Changing a nanobody against a biotin carboxyl carrier protein

Our target was the biotin carboxyl carrier protein subunit of acetyl-CoA carboxylase from Gammaproteobacteria, possibly just one domain of it: QHDIESHIAGNLWQVSVAEGTRVEAGDVLVILESMKMEIPLTAPVAGVVKEVRAQPGSPVRAGQRVVVIEEV

The starting binder was this nanobody: DVQLVESGGGVVQPGGSLRLSCVASGYTSSIIITGWYRQAPGKEREKVAHIFDDGRTRYADSAKGRFTISRDESKNTVYLQMNSLRPEDTAAYYCRALSRRGAREYWGQGTLVTVSS

Predicted complex (target, then binder):
Amino acid sequence: QHDIESHIAGNLWQVSVAEGTRVEAGDVLVILESMKMEIPLTAPVAGVVKEVRAQPGSPVRAGQRVVVIEEV
Amino acid sequence: DVQLVESGGGVVQPGGSLRLSCVASGYTSSIIITGWYRQAPGKEREKVAHIFDDGRTRYADSAKGRFTISRDESKNTVYLQMNSLRPEDTAAYYCRALSRRGAREYWGQGTLVTVSS
Repeated sequence: QHDIESHIAGNLWQVSVAEGTRVEAGDVLVILESMKMEIPLTAPVAGVVKEVRAQPGSPVRAGQRVVVIEEV
Repeated sequence: DVQLVESGGGVVQPGGSLRLSCVASGYTSSIIITGWYRQAPGKEREKVAHIFDDGRTRYADSAKGRFTISRDESKNTVYLQMNSLRPEDTAAYYCRALSRRGAREYWGQGTLVTVSS
């Protein structure tokens, strides 16, 4: 199981996956915004999305868990 | 792969309007962001506007109130309506798409916009 954390404080612009979405390593999970820059957070491994813990437009903190992936 | 083709650039007088088009082809269903960037001579490329696959839009401060990004899903086309054009808007305008798959980025070849009296 992999907890995907934001490495920055900022805003969550887009959630690109839902619970049950199958992803490959490198696929975009969410798009963050910090200082008007688009910052994709990507899957580190292939797996299935187990949780999505953020809403588009909400702020995020550095270290905040936004997606959980179960590795397959 | 995704291919992007821009059109609609040209020469206009200050205060004029242009509509740019970006037609996408290929595996377009994976695109999550489409947007417009521009690069004026001697300057770095800058974001102008983008549209998410759910229809939400974002604009650079320089574009707010004058430019509108929109999408026609039936034509796989994203538009940039540019009104009240100024000489400072002179640039090559590029369409960019981001795919969810592998975070792949695609760029068009650009279309030139010149605003001069």

Residues are numbered sequentially along each chain, not by an antibody scheme. The site lay across several target strands and loops. The nanobody's CDR1 rested on the target's Val28, Ile31 and Glu38, its CDR2 met Trp13 and Gln14, and its CDR3 reached Ser16, Gly26 through Val28, and Glu38. Every structure here was predicted, and every binding verdict was computed from those structures, not measured. Each candidate was made from the best design so far, the parent, and compared with it.

We began with two nanobody changes, Asp53Ser in CDR2 and Gly102Arg in CDR3. Asp53 had hydrogen-bonded to the target's Gln14, and Gly102 had used its backbone to bond to the target's Asp27. Looking at the pair, the predicted binding verdict was favorable, and this candidate became the parent. Both bonds survived, Arg102 added one to the target's Ala25 backbone, and the nanobody's Ile32 gained contact with the target's Ser16. A positive side chain plausibly suited this acidic loop, though this comparison could not divide the credit.

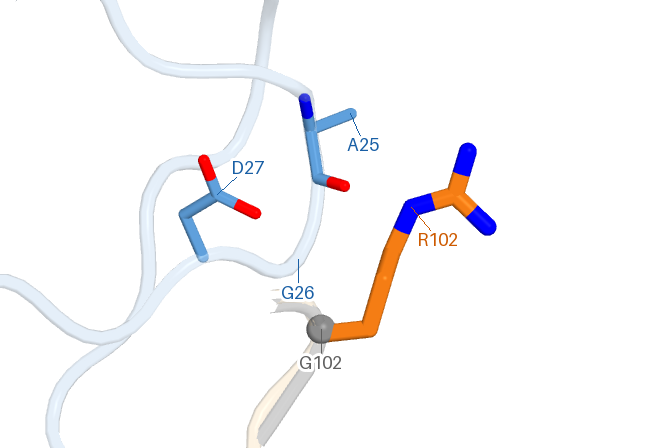
Gly102Arg is shown by the target's Ala25, Gly26 and Asp27, with the old side chain gray, the new one orange and target residues blue. Dashes in these pictures mark polar contacts in a single prediction; the text goes by what most predictions agree on, which may be fewer bonds.

Next came Arg102Gly, which kept Ser53 but removed the side chain bonded to the target's Ala25 backbone. On this prediction, the change would make binding weaker. Glycine held only the backbone bond to Asp27, while the nanobody's Ile32 and His50 lost contacts with the target's Gln14 and Trp13. This isolated a contribution from Arg102, probably through its reach and charge, and arginine stayed.

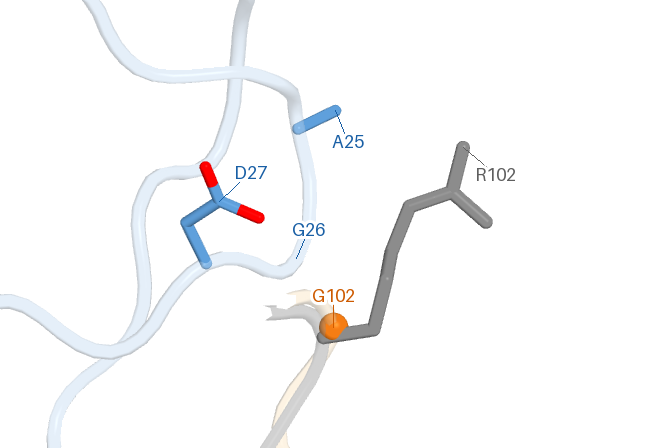
Arg102Gly is shown beside the target's Ala25, Gly26 and Asp27.

Arg96Glu reversed the charge of a CDR3 residue that had formed a salt bridge with the target's Glu38. With this change, the modelled complex seemed far more loosely bound. Glu96 found no steady partner, and the nanobody's Ile33 came away from the target's Ile31 and Glu38. An attraction had likely become a repulsion, so we kept the parent.

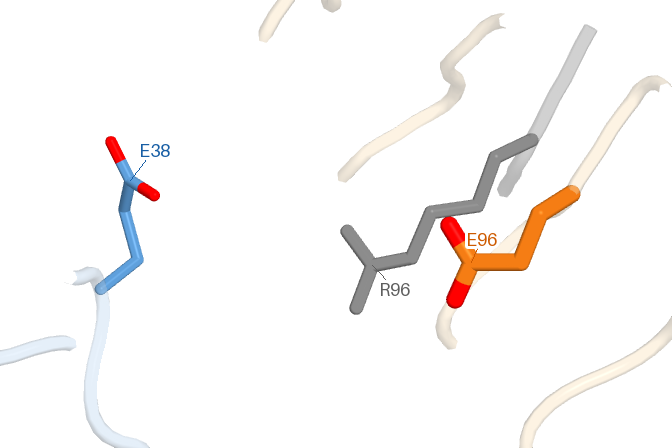
Arg96Glu is shown with the target's Glu38.

In CDR2, Arg56Tyr replaced a residue that had hydrogen-bonded to the backbone of the target's Trp13. Due to this change, the predicted interaction was severely undermined. Tyrosine only grazed Trp13, and the nanobody's Ile33 lost contact with the target's Glu38. A stiff ring presumably could not deliver a hydrogen bond where the long, flexible arginine had. Arg56 remained.

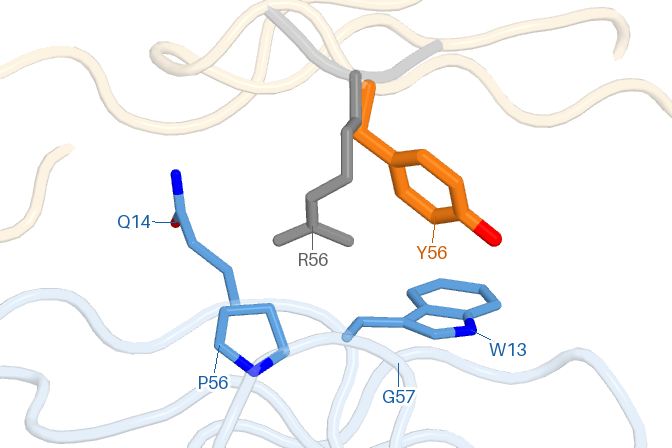
Arg56Tyr is shown among the target's Trp13, Gln14, Pro56 and Gly57.

Arg96Lys offered a different positive group in place of the arginine paired with the target's Glu38. Looking at this change, the computed verdict was unfavorable, and the parent stood. Lys96 made no lasting target contact, and the nanobody's framework Lys47 took up Glu38 instead. Charge alone was apparently insufficient: arginine reaches farther, and its flat guanidinium group can engage both oxygens of a carboxylate.

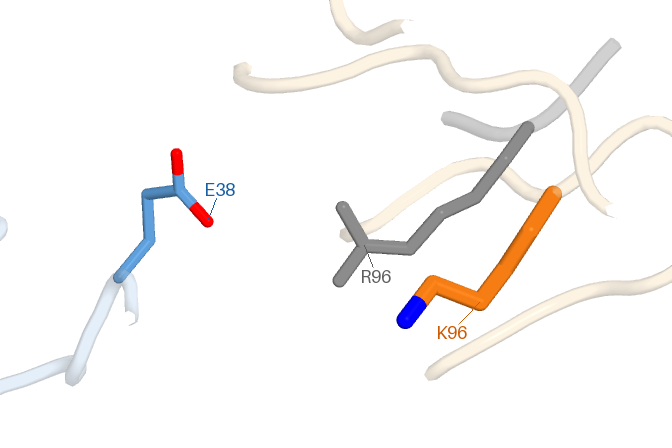
Arg96Lys is drawn with the target's Glu38.

Asp54Glu lengthened a CDR2 side chain that had only brushed the target's Gln14. On this prediction, it would make binding stronger. Glu54 now hydrogen-bonded to Gln14, probably because the extra methylene brought the same acidic group within range of the amide. This candidate became the parent, carrying Ser53, Glu54 and Arg102.

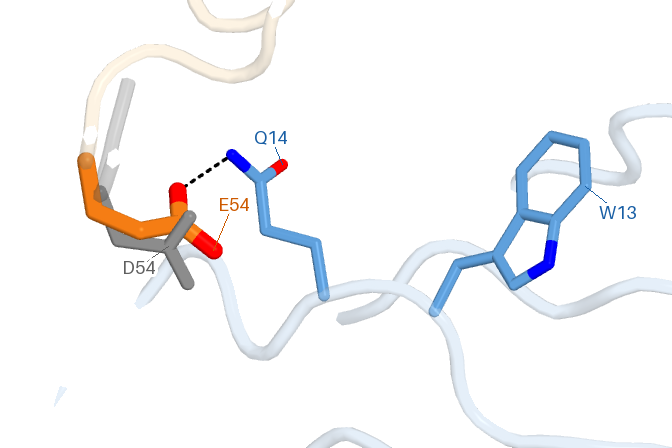
Asp54Glu is shown beside the target's Trp13 and Gln14.

Arg58Pro changed a CDR2 residue that lay against the target's Trp13. With proline there, the predicted complex seemed much more loosely bound, and we set it aside. Pro58 still touched Trp13, but the nanobody's Ile32 and Ile33 both left the target's Ile31, with Ile33 moving onto Trp13 and Gln14. Proline restricts the backbone and lacks an amide hydrogen, so it may have distorted this stretch and shifted the fit.

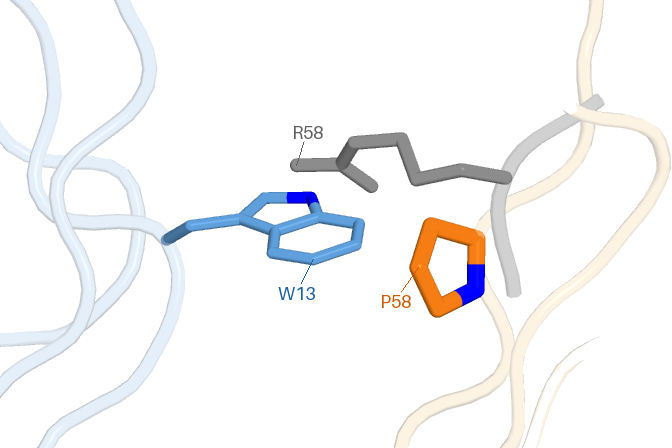
Arg58Pro is shown next to the target's Trp13.

Another candidate combined Leu98Ile and Arg100Lys in CDR3. Leu98 had lightly touched the target's Ile31 and Glu38. Arg100 had rested on the target's Ser16 and Val28, formed a salt bridge with Asp27, and bonded backbone to backbone with Val28. Due to these changes, the computed interaction was badly undermined, and neither was kept. The prediction gave no trustworthy binding arrangement, so we could neither interpret contacts nor say which change was responsible.

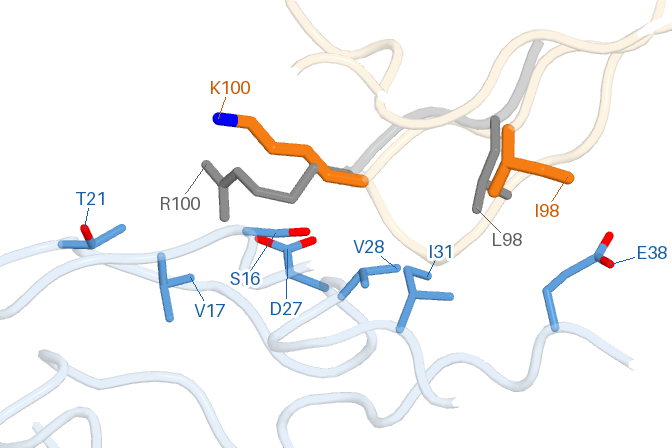
Leu98Ile and Arg100Lys are shown with the target's Ser16, Val17, Thr21, Asp27, Val28, Ile31 and Glu38.

Arg102Lys altered the CDR3 residue bonded to the target's Ala25 backbone and Asp27. Looking at this change, the predicted verdict was neutral. Lysine preserved both bonds and added a salt bridge to the target's Glu24, without a clear net gain. This position seemed to accept either long, positive side chain, and the parent kept its arginine.

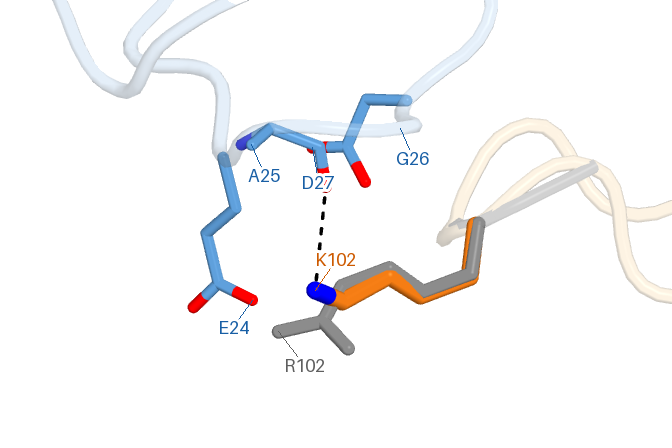
Arg102Lys is shown along the target's Glu24, Ala25, Gly26 and Asp27.

Phe52Leu exchanged the CDR2 ring that sat against the target's Trp13 and Gln14. On this prediction, it would make binding weaker. Leucine touched both residues, but the nanobody's Glu54 traded its side-chain bond to Gln14 for packing and a backbone bond. A smaller, nonaromatic group probably filled the space less well and let its neighbors shift. Phe52 stayed.

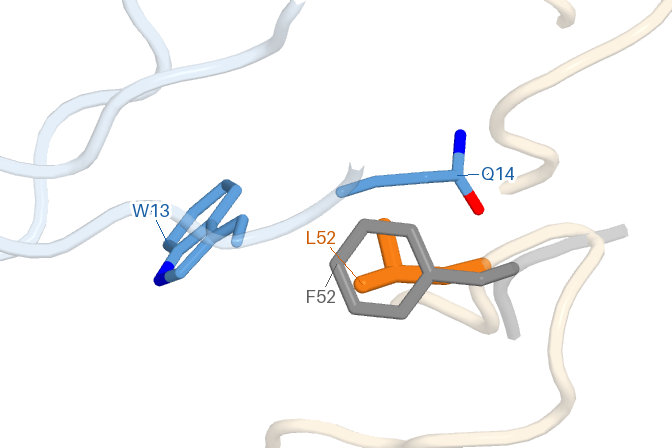
Phe52Leu is shown against the target's Trp13 and Gln14.

Glu54Asn shortened and neutralized the side chain hydrogen-bonded to the target's Gln14. With this change, the modelled complex seemed far more loosely bound, and we kept Glu54. Asparagine bonded to the target's Trp13 backbone and still touched Gln14, but the nanobody's Ile32 and Ile33 lost contacts with the target's Gln14, Ile31 and Glu38. The new local bonds may have come at the expense of CDR1's fit.

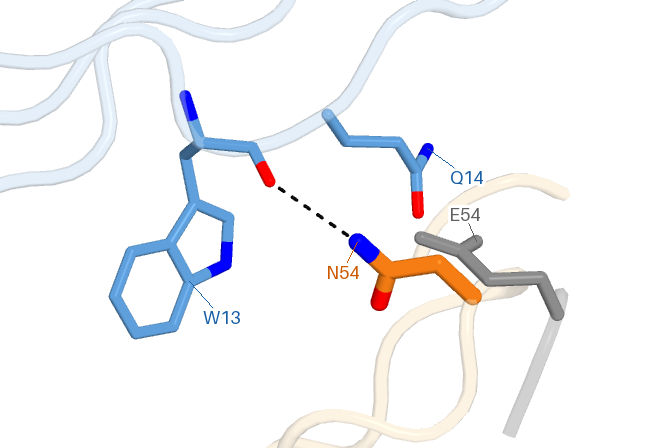
Glu54Asn is drawn with the target's Trp13 and Gln14.

His50Ile and Arg56Val came together in CDR2, where His50 had leaned on the target's Trp13 and Arg56 had bonded to its backbone. Due to the pair, the predicted interaction was heavily undermined, and both were dropped. Ile50 still met Trp13, but Val56 had no stable target contact. Losing arginine's hydrogen bond would fit the earlier tyrosine result, although a cost from Ile50 could not be excluded.

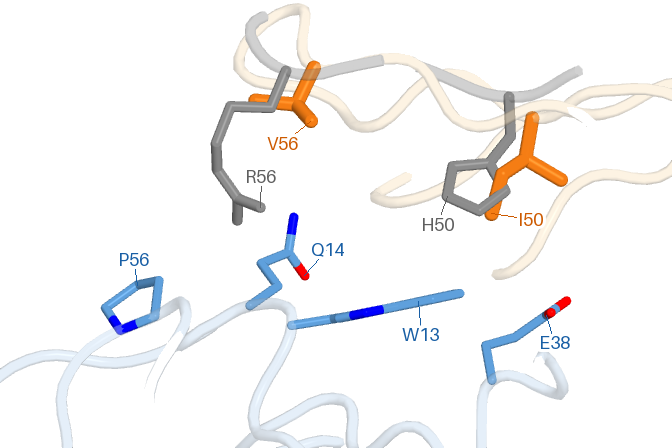
His50Ile and Arg56Val are shown with the target's Trp13, Gln14, Glu38 and Pro56.

Arg96Lys then came up again, now on the parent carrying Glu54, where Arg96 still paired with the target's Glu38. Looking at it in this setting, the computed verdict was strongly unfavorable, and the parent stood. Once more Lys96 found no steady partner, and the nanobody's Lys47 bridged to Glu38, apparently a poor substitute. The contacts did not explain why the penalty was larger this time.

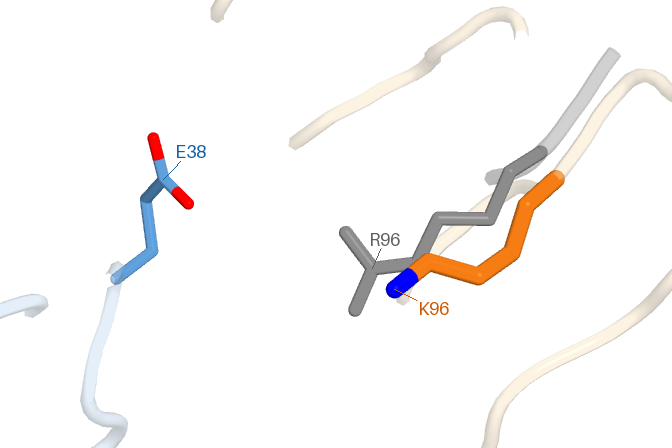
Arg96Lys is shown near the target's Glu38.

Glu54Gln kept the length of the side chain bonded to the target's Gln14 but removed its charge. On this prediction, binding would be weaker, so Glu54 remained. Glutamine lay against Gln14 and bonded to the target's Val15 backbone instead, while the nanobody's Ile32 lost its backbone bond to Gln14. Taken with aspartate and asparagine, this suggested that both length and a carboxylate mattered here.

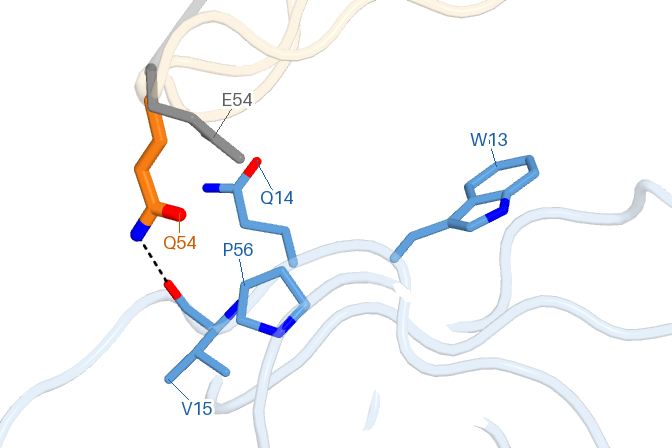
Glu54Gln is shown among the target's Trp13, Gln14, Val15 and Pro56.

Arg100His changed, on its own, the CDR3 residue that lay on the target's Ser16 and Val28 and paired with Asp27. With histidine there, the predicted complex seemed much more loosely bound. Of this position's contacts, only the backbone bond with Val28 survived. Histidine, shorter and mostly uncharged, likely could supply neither the packing nor the salt bridge. We retained Arg100.

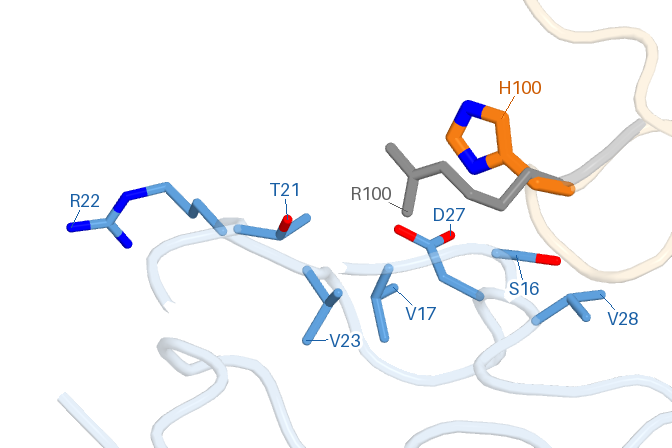
Arg100His is shown with the target's Ser16, Val17, Thr21, Arg22, Val23, Asp27 and Val28.

Arg96His put the same ring in place of the arginine bridging to the target's Glu38. Due to this change, the modelled interaction was severely undermined, and the parent stayed. His96 made no steady target contact, and although the nanobody's Lys47 again took up Glu38, its Ile33, His50 and Ser53 all lost contacts. Like glutamate and lysine, histidine apparently lacked arginine's combination of reach, charge and shape.

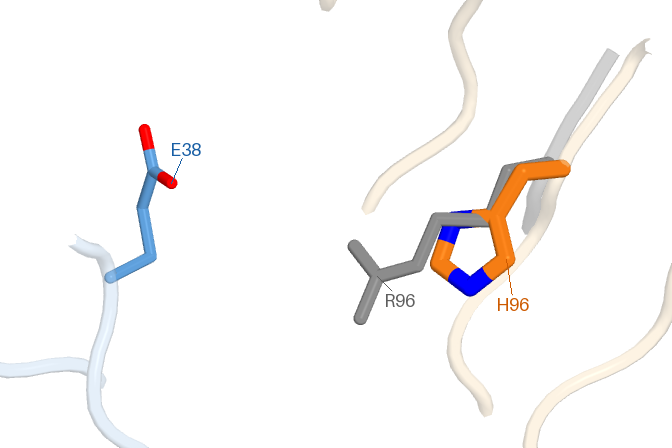
Arg96His is drawn beside the target's Glu38.

Arg58Tyr placed an aromatic ring where arginine had rested on the target's Trp13. Looking at this change, the predicted verdict was favorable, and the candidate became the parent. Tyr58 also lay against Trp13, and the nanobody's Lys47 gained a salt bridge to the target's Glu38, this time alongside Arg96. A broad ring may have fitted the tryptophan better, without the backbone restriction imposed by proline.

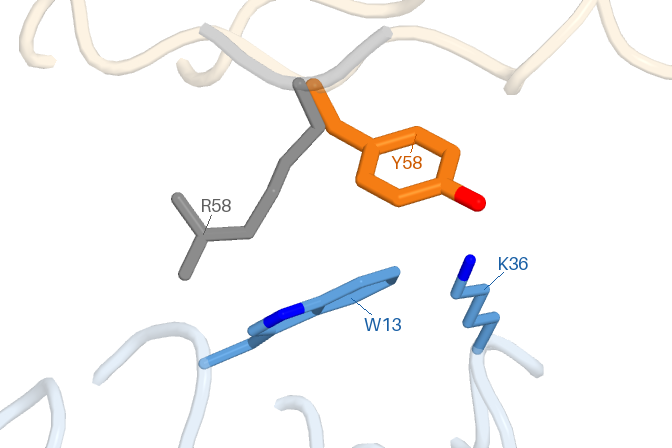
Arg58Tyr is shown with the target's Trp13 and Lys36.

Phe52Val put a small, branched side chain in place of the ring covering the target's Trp13 and Gln14. On this prediction, it would make binding far weaker, so we kept Phe52. Valine left Trp13 and scarcely reached Gln14. The nanobody's Ile32 and Glu54 lost their bonds to Gln14, and its Lys47 lost the target's Glu38. Together with leucine, this suggested that the cost grew as the side chain shrank.

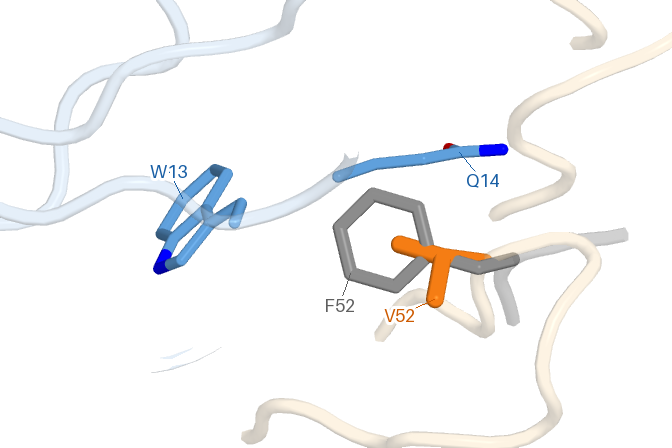
Phe52Val is shown beside the target's Trp13 and Gln14.

Tyr58Lys swapped the ring lying on the target's Trp13 for a flexible, positive chain. With this change, the modelled complex seemed more loosely bound, and Tyr58 stayed. Lysine still touched Trp13, but the bridge from the nanobody's Lys47 to the target's Glu38 disappeared. Every residue tried at position 58 touched the tryptophan, so the quality of that fit probably mattered more than contact alone.

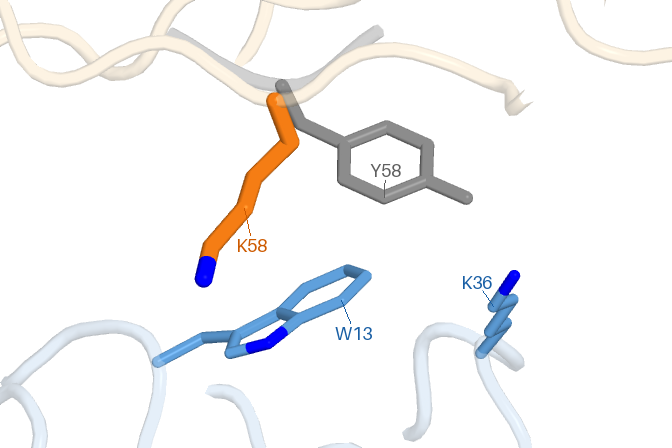
Tyr58Lys is drawn with the target's Trp13 and Lys36.

The best design overall was therefore the one carrying Asp53Ser, Asp54Glu, Arg58Tyr and Gly102Arg. Its interface was modelled with confidence, and it was predicted to bind far better than the starting nanobody.

Here is its sequence: DVQLVESGGGVVQPGGSLRLSCVASGYTSSIIITGWYRQAPGKEREKVAHIFSEGRTYYADSAKGRFTISRDESKNTVYLQMNSLRPEDTAAYYCRALSRRRAREYWGQGTLVTVSS

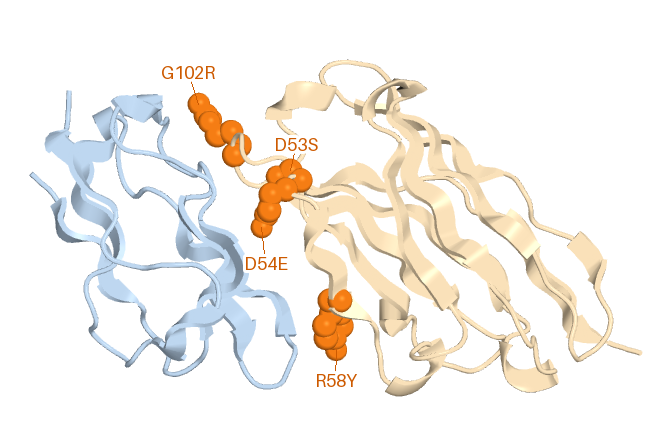
The whole final complex is shown with the target pale blue, the binder pale orange, and side chains that differ from the start as orange spheres.

So what did this target want from a binder? Around its Trp13 and Gln14, the predictions favored aromatic packing from the nanobody's Phe52 and Tyr58, with Arg56 reaching the target backbone and the long, acidic Glu54 bonding to Gln14. At its acidic residues they favored positive partners: arginine specifically at nanobody position 96 for Glu38, arginine at 100 for Asp27 and the surface beside it, and either arginine or lysine at 102 for the loop around Ala25. The nanobody's Ile32 and Ile33 covered the target's Val28 and Ile31, while framework Lys47 and Asp61 paired with its Glu38 and Lys36, though those nanobody positions were never varied.

The predictions argued against smaller side chains at nanobody position 52, shorter or neutral ones at 54, tyrosine at 56, proline or lysine at 58, histidine at 100, glycine at 102, and every replacement tried at 96. Above all, they favored side chains that reached their own partners while leaving neighboring contacts in place.